# Editing a nanobody against a RidA family protein

How does a binder grip a largely helical surface where charged and polar side chains lie beside small nonpolar ones? This site on a RidA family protein poses that problem, because covering nonpolar surface can also strip water from polar groups, which then need new partners.

Target sequence: MTGPITRINPPQLHATPGYHHITVVETGRTAYLAGQVPLDPAGELVGPGDLDTQIDQVAANVLAALNAVGAGPEHVVRTVIYVVCDGEPVLGAAWRRLNASVIGPAFTTASTLLGVTQLGFSGQLVEVDLTAALPG

Starting nanobody: QVQLAETGGGLVQPGGARTLSCAASESVSGMNAMGWYRQAPGKPRELVAEIFGSGWKYYGDSLKGRFTISRDNAANTVNLQMNNLAPEDTALYYCNALKSGGTTLLEYWGQGTQVTVSS

Predicted structure:
Amino acid sequence: MTGPITRINPPQLHATPGYHHITVVETGRTAYLAGQVPLDPAGELVGPGDLDTQIDQVAANVLAALNAVGAGPEHVVRTVIYVVCDGEPVLGAAWRRLNASVIGPAFTTASTLLGVTQLGFSGQLVEVDLTAALPG
Amino acid sequence: QVQLAETGGGLVQPGGARTLSCAASESVSGMNAMGWYRQAPGKPRELVAEIFGSGWKYYGDSLKGRFTISRDNAANTVNLQMNNLAPEDTALYYCNALKSGGTTLLEYWGQGTQVTVSS
Repeated sequence: MTGPITRINPPQLHATPGYHHITVVETGRTAYLAGQVPLDPAGELVGPGDLDTQIDQVAANVLAALNAVGAGPEHVVRTVIYVVCDGEPVLGAAWRRLNASVIGPAFTTASTLLGVTQLGFSGQLVEVDLTAALPG
Repeated sequence: QVQLAETGGGLVQPGGARTLSCAASESVSGMNAMGWYRQAPGKPRELVAEIFGSGWKYYGDSLKGRFTISRDNAANTVNLQMNNLAPEDTALYYCNALKSGGTTLLEYWGQGTQVTVSS
């Protein structure tokens, strides 16, 4: 059984848009997921030029990866989100889409959101790097 | 199939207040997100406010501070409290819900309720 997961927002730090500043995990098994990308099982990009479609595919891929180790979005304890963009409005929109996605609960944990110039696959606009504390 | 029904629209004086209510045919606590959008004549539909399953609330850039979204689990509604209304707030207000259908995200819309701020 995974130990308790505690999420903390100290009053000395700014109010957050849904995530927590700190996530504390007790002893247990930890899964480190490879960065999830908007490819289908055949390795083809889903949603060329369409960030929301790519986010939905990444969310589906994350869910599949978590399920493979008996975990769900509520077991995610760290996220890093990379978005190919040149401005804050695109990042805000991506954050909202991720929070509404099939893995929305994952984004209540400690999270980092970054704009980047390029990601590794041709046409890729989003990548999500996650760590989960596995249930027992 | 989720059905959404808005109530609370009508005519209001400038500076006035109004609460819109969105009743859902399924539990509002089970939605990934619910929100209010509005569309004034000749303008594109715009996001007013959202509330996510986590309880996080998002407001459109110009509306923060005057409008408040909330979820009432007992009444099974998502509500929009609008304060200090101005003619620019005149629009058809729509309820929206996003719900997971397995790995896909399903979207539902209400028919809308009209808010008219008279001068």

Every structure and binding outcome here is computed rather than measured. Numbering is sequential along each chain and follows no antibody scheme. Residues belong to the nanobody unless marked as the target's, and each mutant is built from and compared with the running best.

## Y58H and T103V

Tyr58 in CDR2 rests against target Arg96, and Thr103 in CDR3 against target Ala60. What happens with histidine and valine in their places?

Result: Predicted binding is essentially unchanged, and the starting design stays. Both contacts persist, suggesting that neither depends on a hydroxyl.

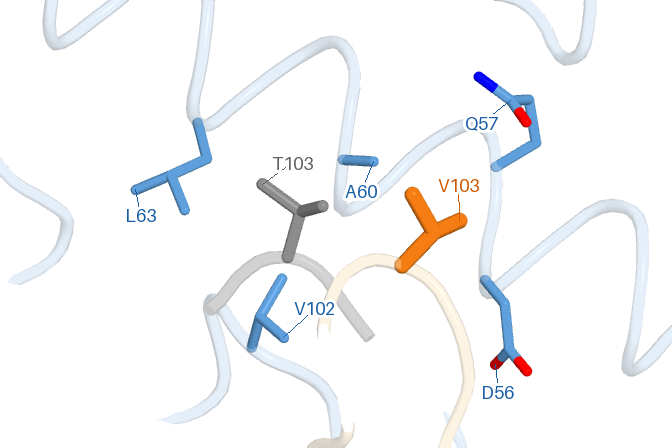
T103V near target Gln57 and Ala60, with the old side chain gray, the new one orange and target residues blue. These views use one predicted model apiece and draw its polar contacts as dashes; the description keeps to bonds found in a majority of the models.

## Y58L, S100G and L105M

Tyr58 meets target Arg96, while Ser100 grazes target Val102 and Leu105 grazes target Arg97, Ala100 and Ser101. How do leucine, glycine and methionine fare?

Result: The mutant is predicted to diminish binding greatly. It has no reliable modelled position, so the lost ring and a floppier CDR3 are only possible causes.

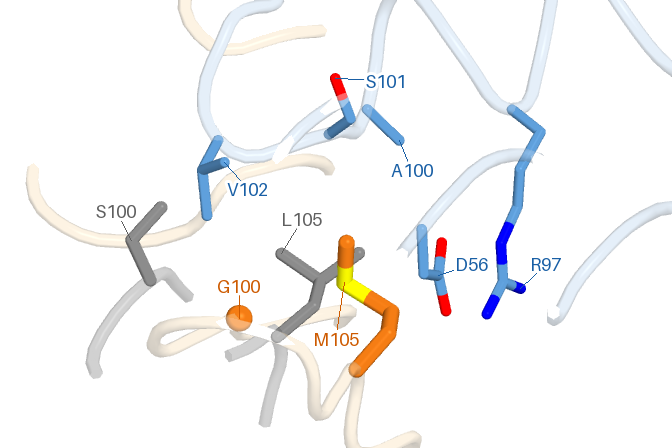
L105M and S100G near target Arg97, Ala100 and Val102.

## E50D and W56Q

In CDR2, Glu50 forms a salt bridge with target Arg96, and Trp56 lies against target Pro17, Gly18, Trp95, Arg96 and Asn99. What if they become aspartate and glutamine?

Result: Predicted binding is sharply diminished, and the docking is uncertain. A shorter acid may not reach the arginine, and glutamine lacks tryptophan's broad face.

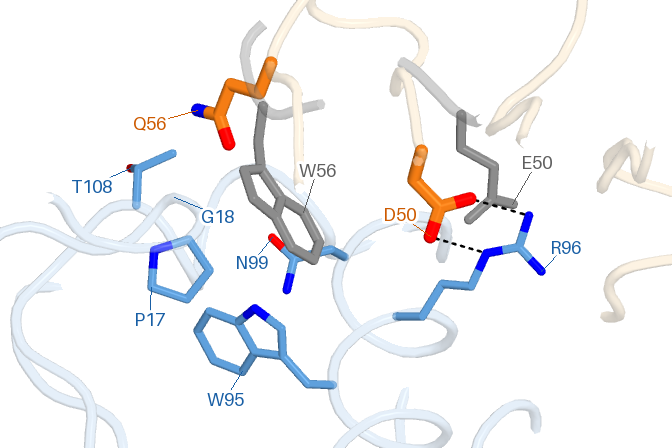
W56Q and E50D near target Pro17, Trp95 and Arg96.

## S54Y, W56F and L98V

Ser54 brushes target Thr108, Trp56 spans the target's Pro17 loop and Arg96 helix, and Leu98 brushes target Ala100. What do tyrosine, phenylalanine and valine do?

Result: Together they are predicted to diminish binding steeply, leaving no dependable complex. Phenylalanine may be too small for that span, though the other edits could be responsible.

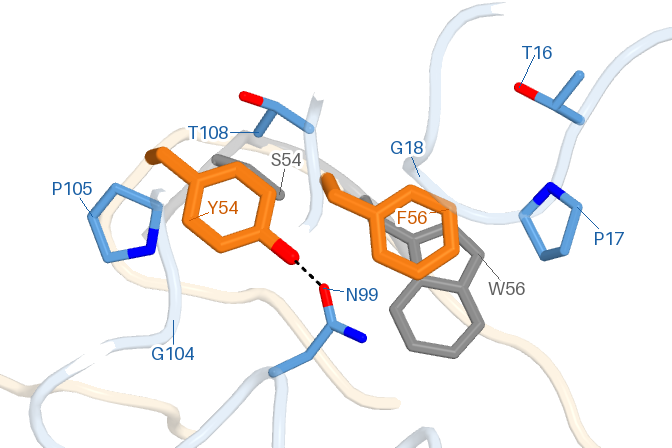
W56F and S54Y near target Pro17, Asn99 and Thr108.

## E50Y, T103W and T104W

Glu50 pairs with target Arg96, Thr103 touches target Ala60, and Thr104 skims target Val102. What if all three turn aromatic?

Result: Binding is predicted to diminish greatly, with no clear placement. Tyrosine cannot form the salt bridge, and adjacent tryptophans may crowd CDR3.

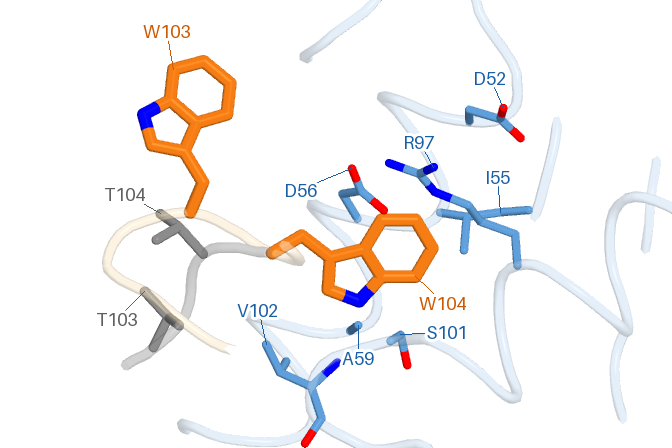
T104W and T103W, laid onto the earlier design's pose, near target Asp56, Arg97 and Val102.

## F52V and S100R

Phe52 in CDR2 covers target Arg96, Asn99 and Ala100, while Ser100 just reaches target Val102. How do valine and arginine compare?

Result: The pair is predicted to diminish binding. Arg100 settles against target Val102, Tyr37 and Leu47 engage target Arg96, and Trp56 reaches target Thr16. However, Val52 and Trp56 lose target Arg96, Trp56 also loses target Trp95, and Asn32 loses its hydrogen bond to target Ala100. The Phe52 ring may hold this patch in register.

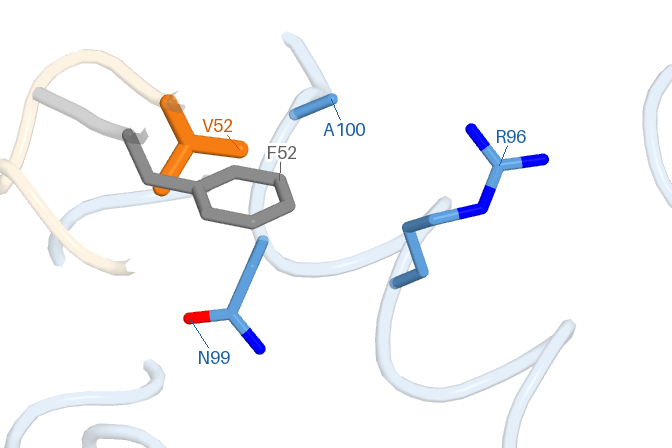
F52V near target Arg96, Asn99 and Ala100.

## S54H and T104R

Ser54 and Thr104 make only glancing contact with target Thr108 and Val102, respectively. What comes of histidine and arginine here?

Result: This mutant is predicted to boost binding and becomes the running best. His54 hydrogen bonds to the backbone and side chain of target Asn99 and lies against target Gly104 and Pro105. Arg104 reaches target Thr53. Elsewhere, framework Leu47 meets target Arg96, and the Leu105 backbone hydrogen bonds to target Asp56. Longer polar side chains probably bridge gaps the originals left open, but neither edit can take sole credit.

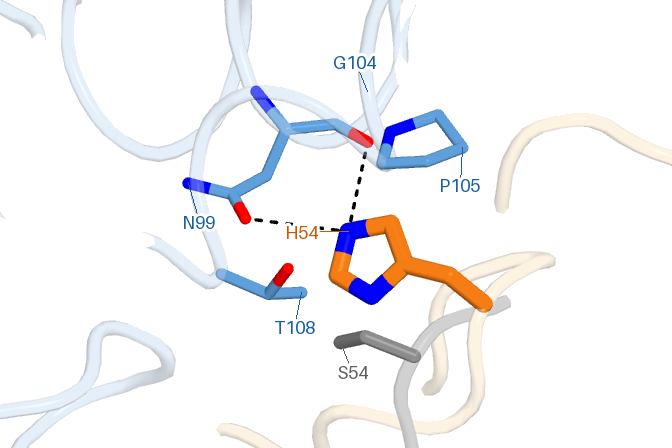
S54H near target Asn99, Gly104, Pro105 and Thr108.

## N32H and T103K

Asn32 in CDR1 hydrogen bonds to the backbone of target Ala100, and Thr103 now touches target Gln57 and Ala60. What if they become histidine and lysine?

Result: Greatly diminished binding is predicted, without a trustworthy pose. Both positions sit close to the target, where larger side chains may not fit.

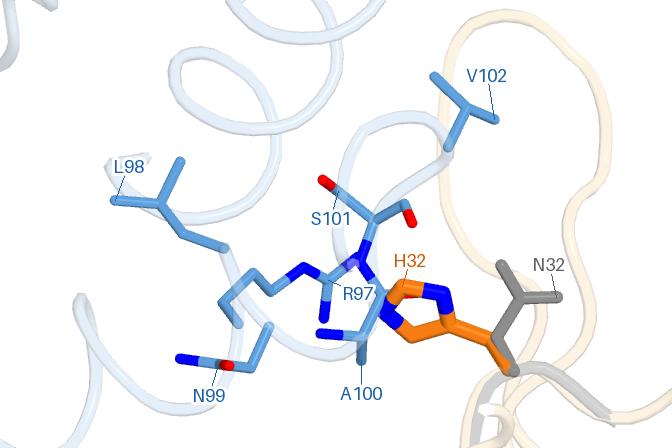
N32H, laid onto the earlier design's pose, near target Ala100 and Ser101.

## H54N and L105E

His54 hydrogen bonds to target Asn99, and Leu105 lies against target Asp56, Arg97, Ala100 and Ser101. How do asparagine and glutamate perform?

Result: They are predicted to diminish binding severely, and the complex is poorly defined. Glutamate may be repelled by target Asp56, while asparagine may lack histidine's reach.

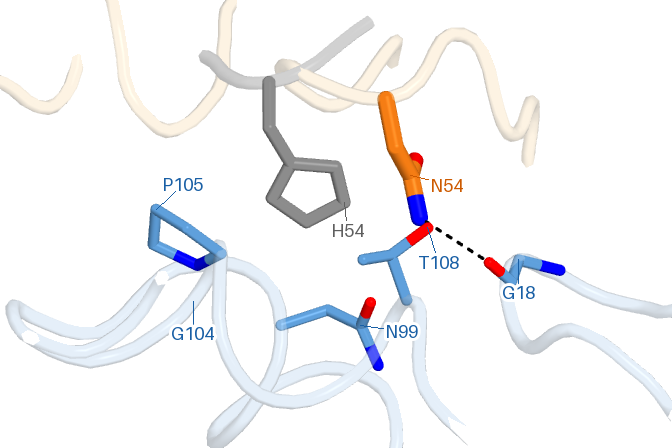
H54N near target Asn99, Gly104 and Pro105.

## F52N, W56L and L105H

Phe52 and Trp56 both contact target Arg96 and Asn99, and Leu105 meets target Arg97 and Ala100 on the same helix. What follows from asparagine, leucine and histidine?

Result: Predicted binding diminishes greatly, and no convincing arrangement emerges. Removing both CDR2 rings plausibly takes away much of the packing surface.

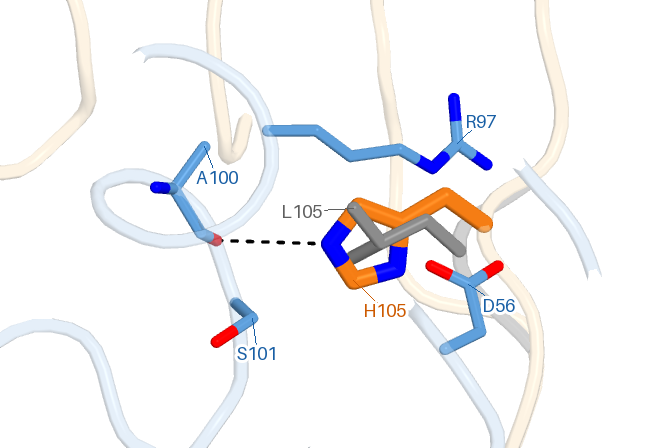
L105H near target Asp56, Arg97, Ala100 and Ser101.

## M31L, K57I and L98M

Met31 in CDR1 and Lys57 in CDR2 have no lasting target contact, and Leu98 in CDR3 only skims target Ala100. What do leucine, isoleucine and methionine bring?

Result: The edits are predicted to boost binding, and all three join the running best. Leu31 and Ile57 still lack steady contact, Met98 grazes target Arg97 and Ala100, and the Leu105 backbone gains a hydrogen bond to target Arg97. The edited residues' contacts do not explain the gain, which may reflect a shift in loop shape.

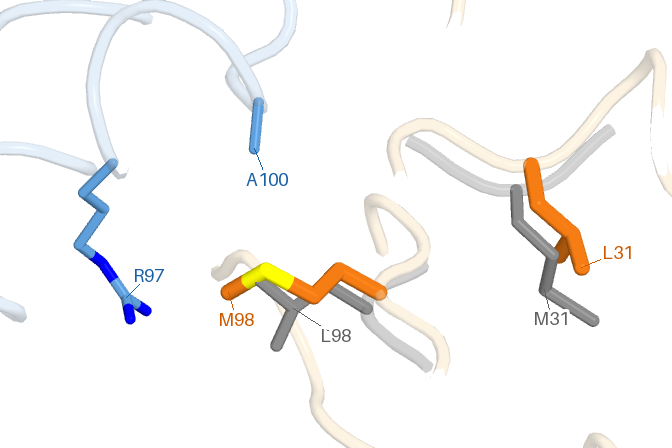
L98M and M31L, shown with target Arg97 and Ala100.

## N32E and R104H

Asn32 hydrogen bonds to the target Ala100 backbone. Arg104, though near the like charge of target Arg97, now hydrogen bonds to target Thr53 and forms a salt bridge with target Asp56. What if glutamate and histidine replace them?

Result: Binding is predicted to diminish sharply. Glu32 touches target Ala100 without the hydrogen bond, and His104 scarcely reaches target Thr53 and Asp56. Leu105 loses its bond to target Arg97, although Tyr37 gains one to target Arg96. The lost polar links probably outweigh that addition.

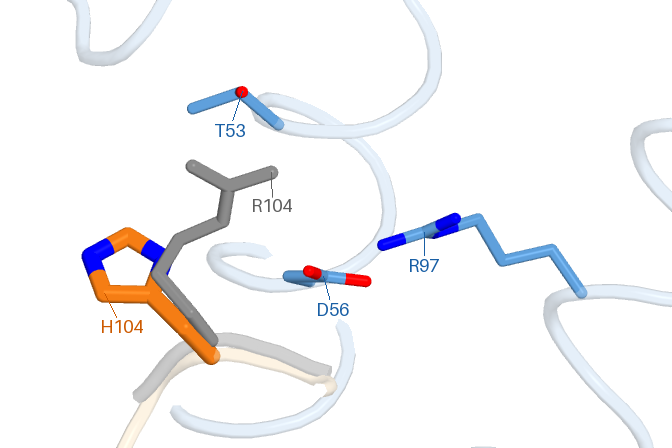
R104H near target Thr53, Asp56 and Arg97.

## Y58G and L105V

Tyr58 leans on target Arg96, while Leu105 touches target Arg97 and Ala100 and bonds through its backbone to target Asp56 and Arg97. What does shrinking them to glycine and valine do?

Result: It is predicted to diminish binding greatly. Val105 keeps the backbone bonds, and Met98 and Ser100 gain contacts around target Ala100. Yet Gly58 and Leu47 lose target Arg96, and Arg104 loses its salt bridge. Packing around that target arginine and charge pairing may matter more than the added contacts.

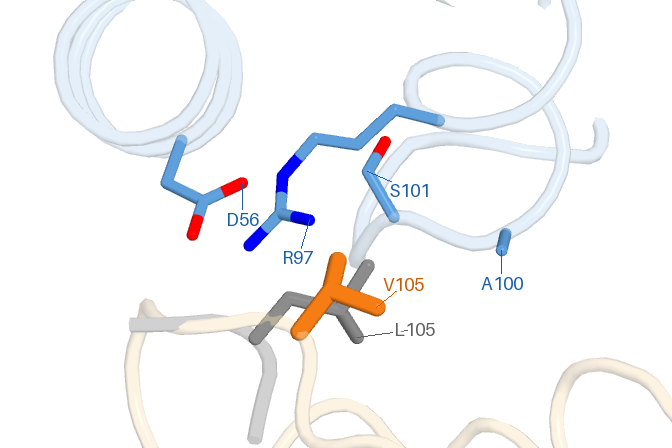
L105V near target Asp56, Arg97, Ala100 and Ser101.

## T103W and R104N

Thr103 sits against target Ala60, and Arg104 engages target Thr53 and Asp56. How do tryptophan and asparagine fare?

Result: Predicted binding is much diminished. Trp103 only brushes target Asp56 and Ala60, and Asn104 touches that aspartate without a salt bridge. Lost charge pairing, poorly fitting bulk or both could be the cause.

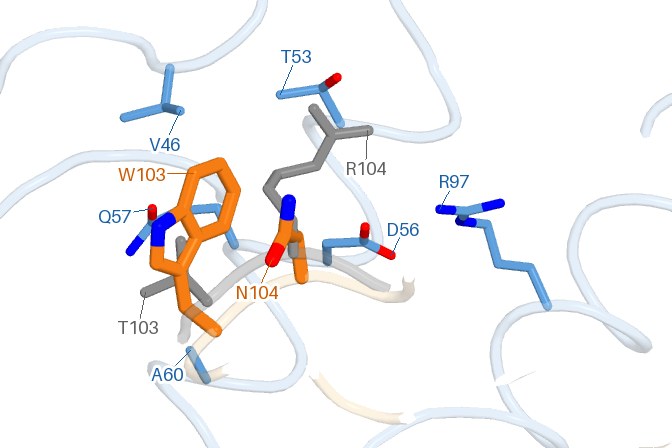
R104N and T103W near target Thr53, Asp56 and Ala60.

## F52Y, H54Q and W56I

Phe52, His54 and Trp56 surround target Asn99, with Trp56 extending to target Pro17 and Trp95. What happens with tyrosine, glutamine and isoleucine?

Result: The combination is predicted to diminish binding steeply. Tyr52 keeps phenylalanine's contacts, and Gln54 hydrogen bonds to target Asn99 and the target Gly104 backbone. Ile56, however, reaches only target Gly18 and Thr108. Tyr58 gains target Trp95, while Thr103 loses target Ala60. The missing tryptophan is a likely contributor, though its effect is not isolated.

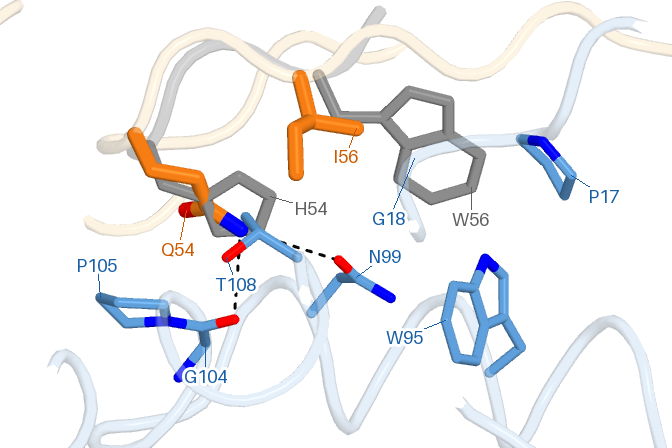
H54Q and W56I near target Gly18, Trp95, Asn99 and Gly104.

## N32V, H54T and R104Q

Asn32, His54 and Arg104 hydrogen bond to target Ala100, Asn99 and Thr53, respectively. What if they become valine, threonine and glutamine?

Result: Binding is predicted to diminish greatly, and the nanobody cannot be placed reliably. The edits probably weaken polar anchors in all three loops at once.

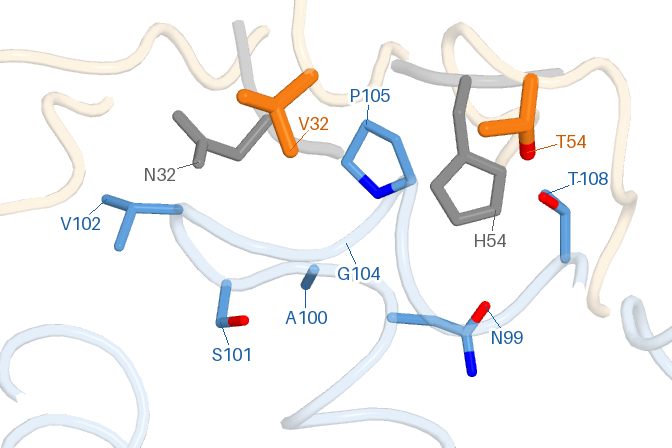
H54T and N32V near target Asn99, Ala100 and Pro105.

## The design with M31L, S54H, K57I, L98M and T104R

The overall best carries these five edits. They are predicted to boost binding over the start, with moderate confidence in the modelled interface.

Final sequence: QVQLAETGGGLVQPGGARTLSCAASESVSGLNAMGWYRQAPGKPRELVAEIFGHGWIYYGDSLKGRFTISRDNAANTVNLQMNNLAPEDTALYYCNAMKSGGTRLLEYWGQGTQVTVSS

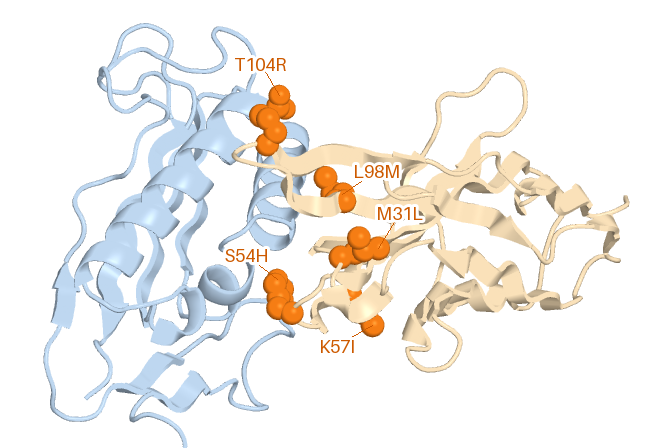
The whole final complex, with the target pale blue, the nanobody pale orange and side chains that differ from the start as orange spheres.

What does this target want from a binder? The predictions favor an aromatic CDR2, with Phe52, Trp56 and a ring at position 58 around target Arg96, and Glu50 supplying the opposite charge. They also favor polar side chains of suitable reach: Asn32 for the target Ala100 backbone, His54 for target Asn99, and Arg104 for target Thr53 and Asp56. A compact threonine or valine at position 103 suits target Ala60, and Leu105 adds nonpolar packing and backbone hydrogen bonds.

Because the edits come in groups, advice on single positions remains an inference. Still, the predictions argue against shrinking Trp56, removing the rings at 52 or 58, breaking either salt bridge, replacing Asn32 or His54, adding bulk at 103, or making 105 polar.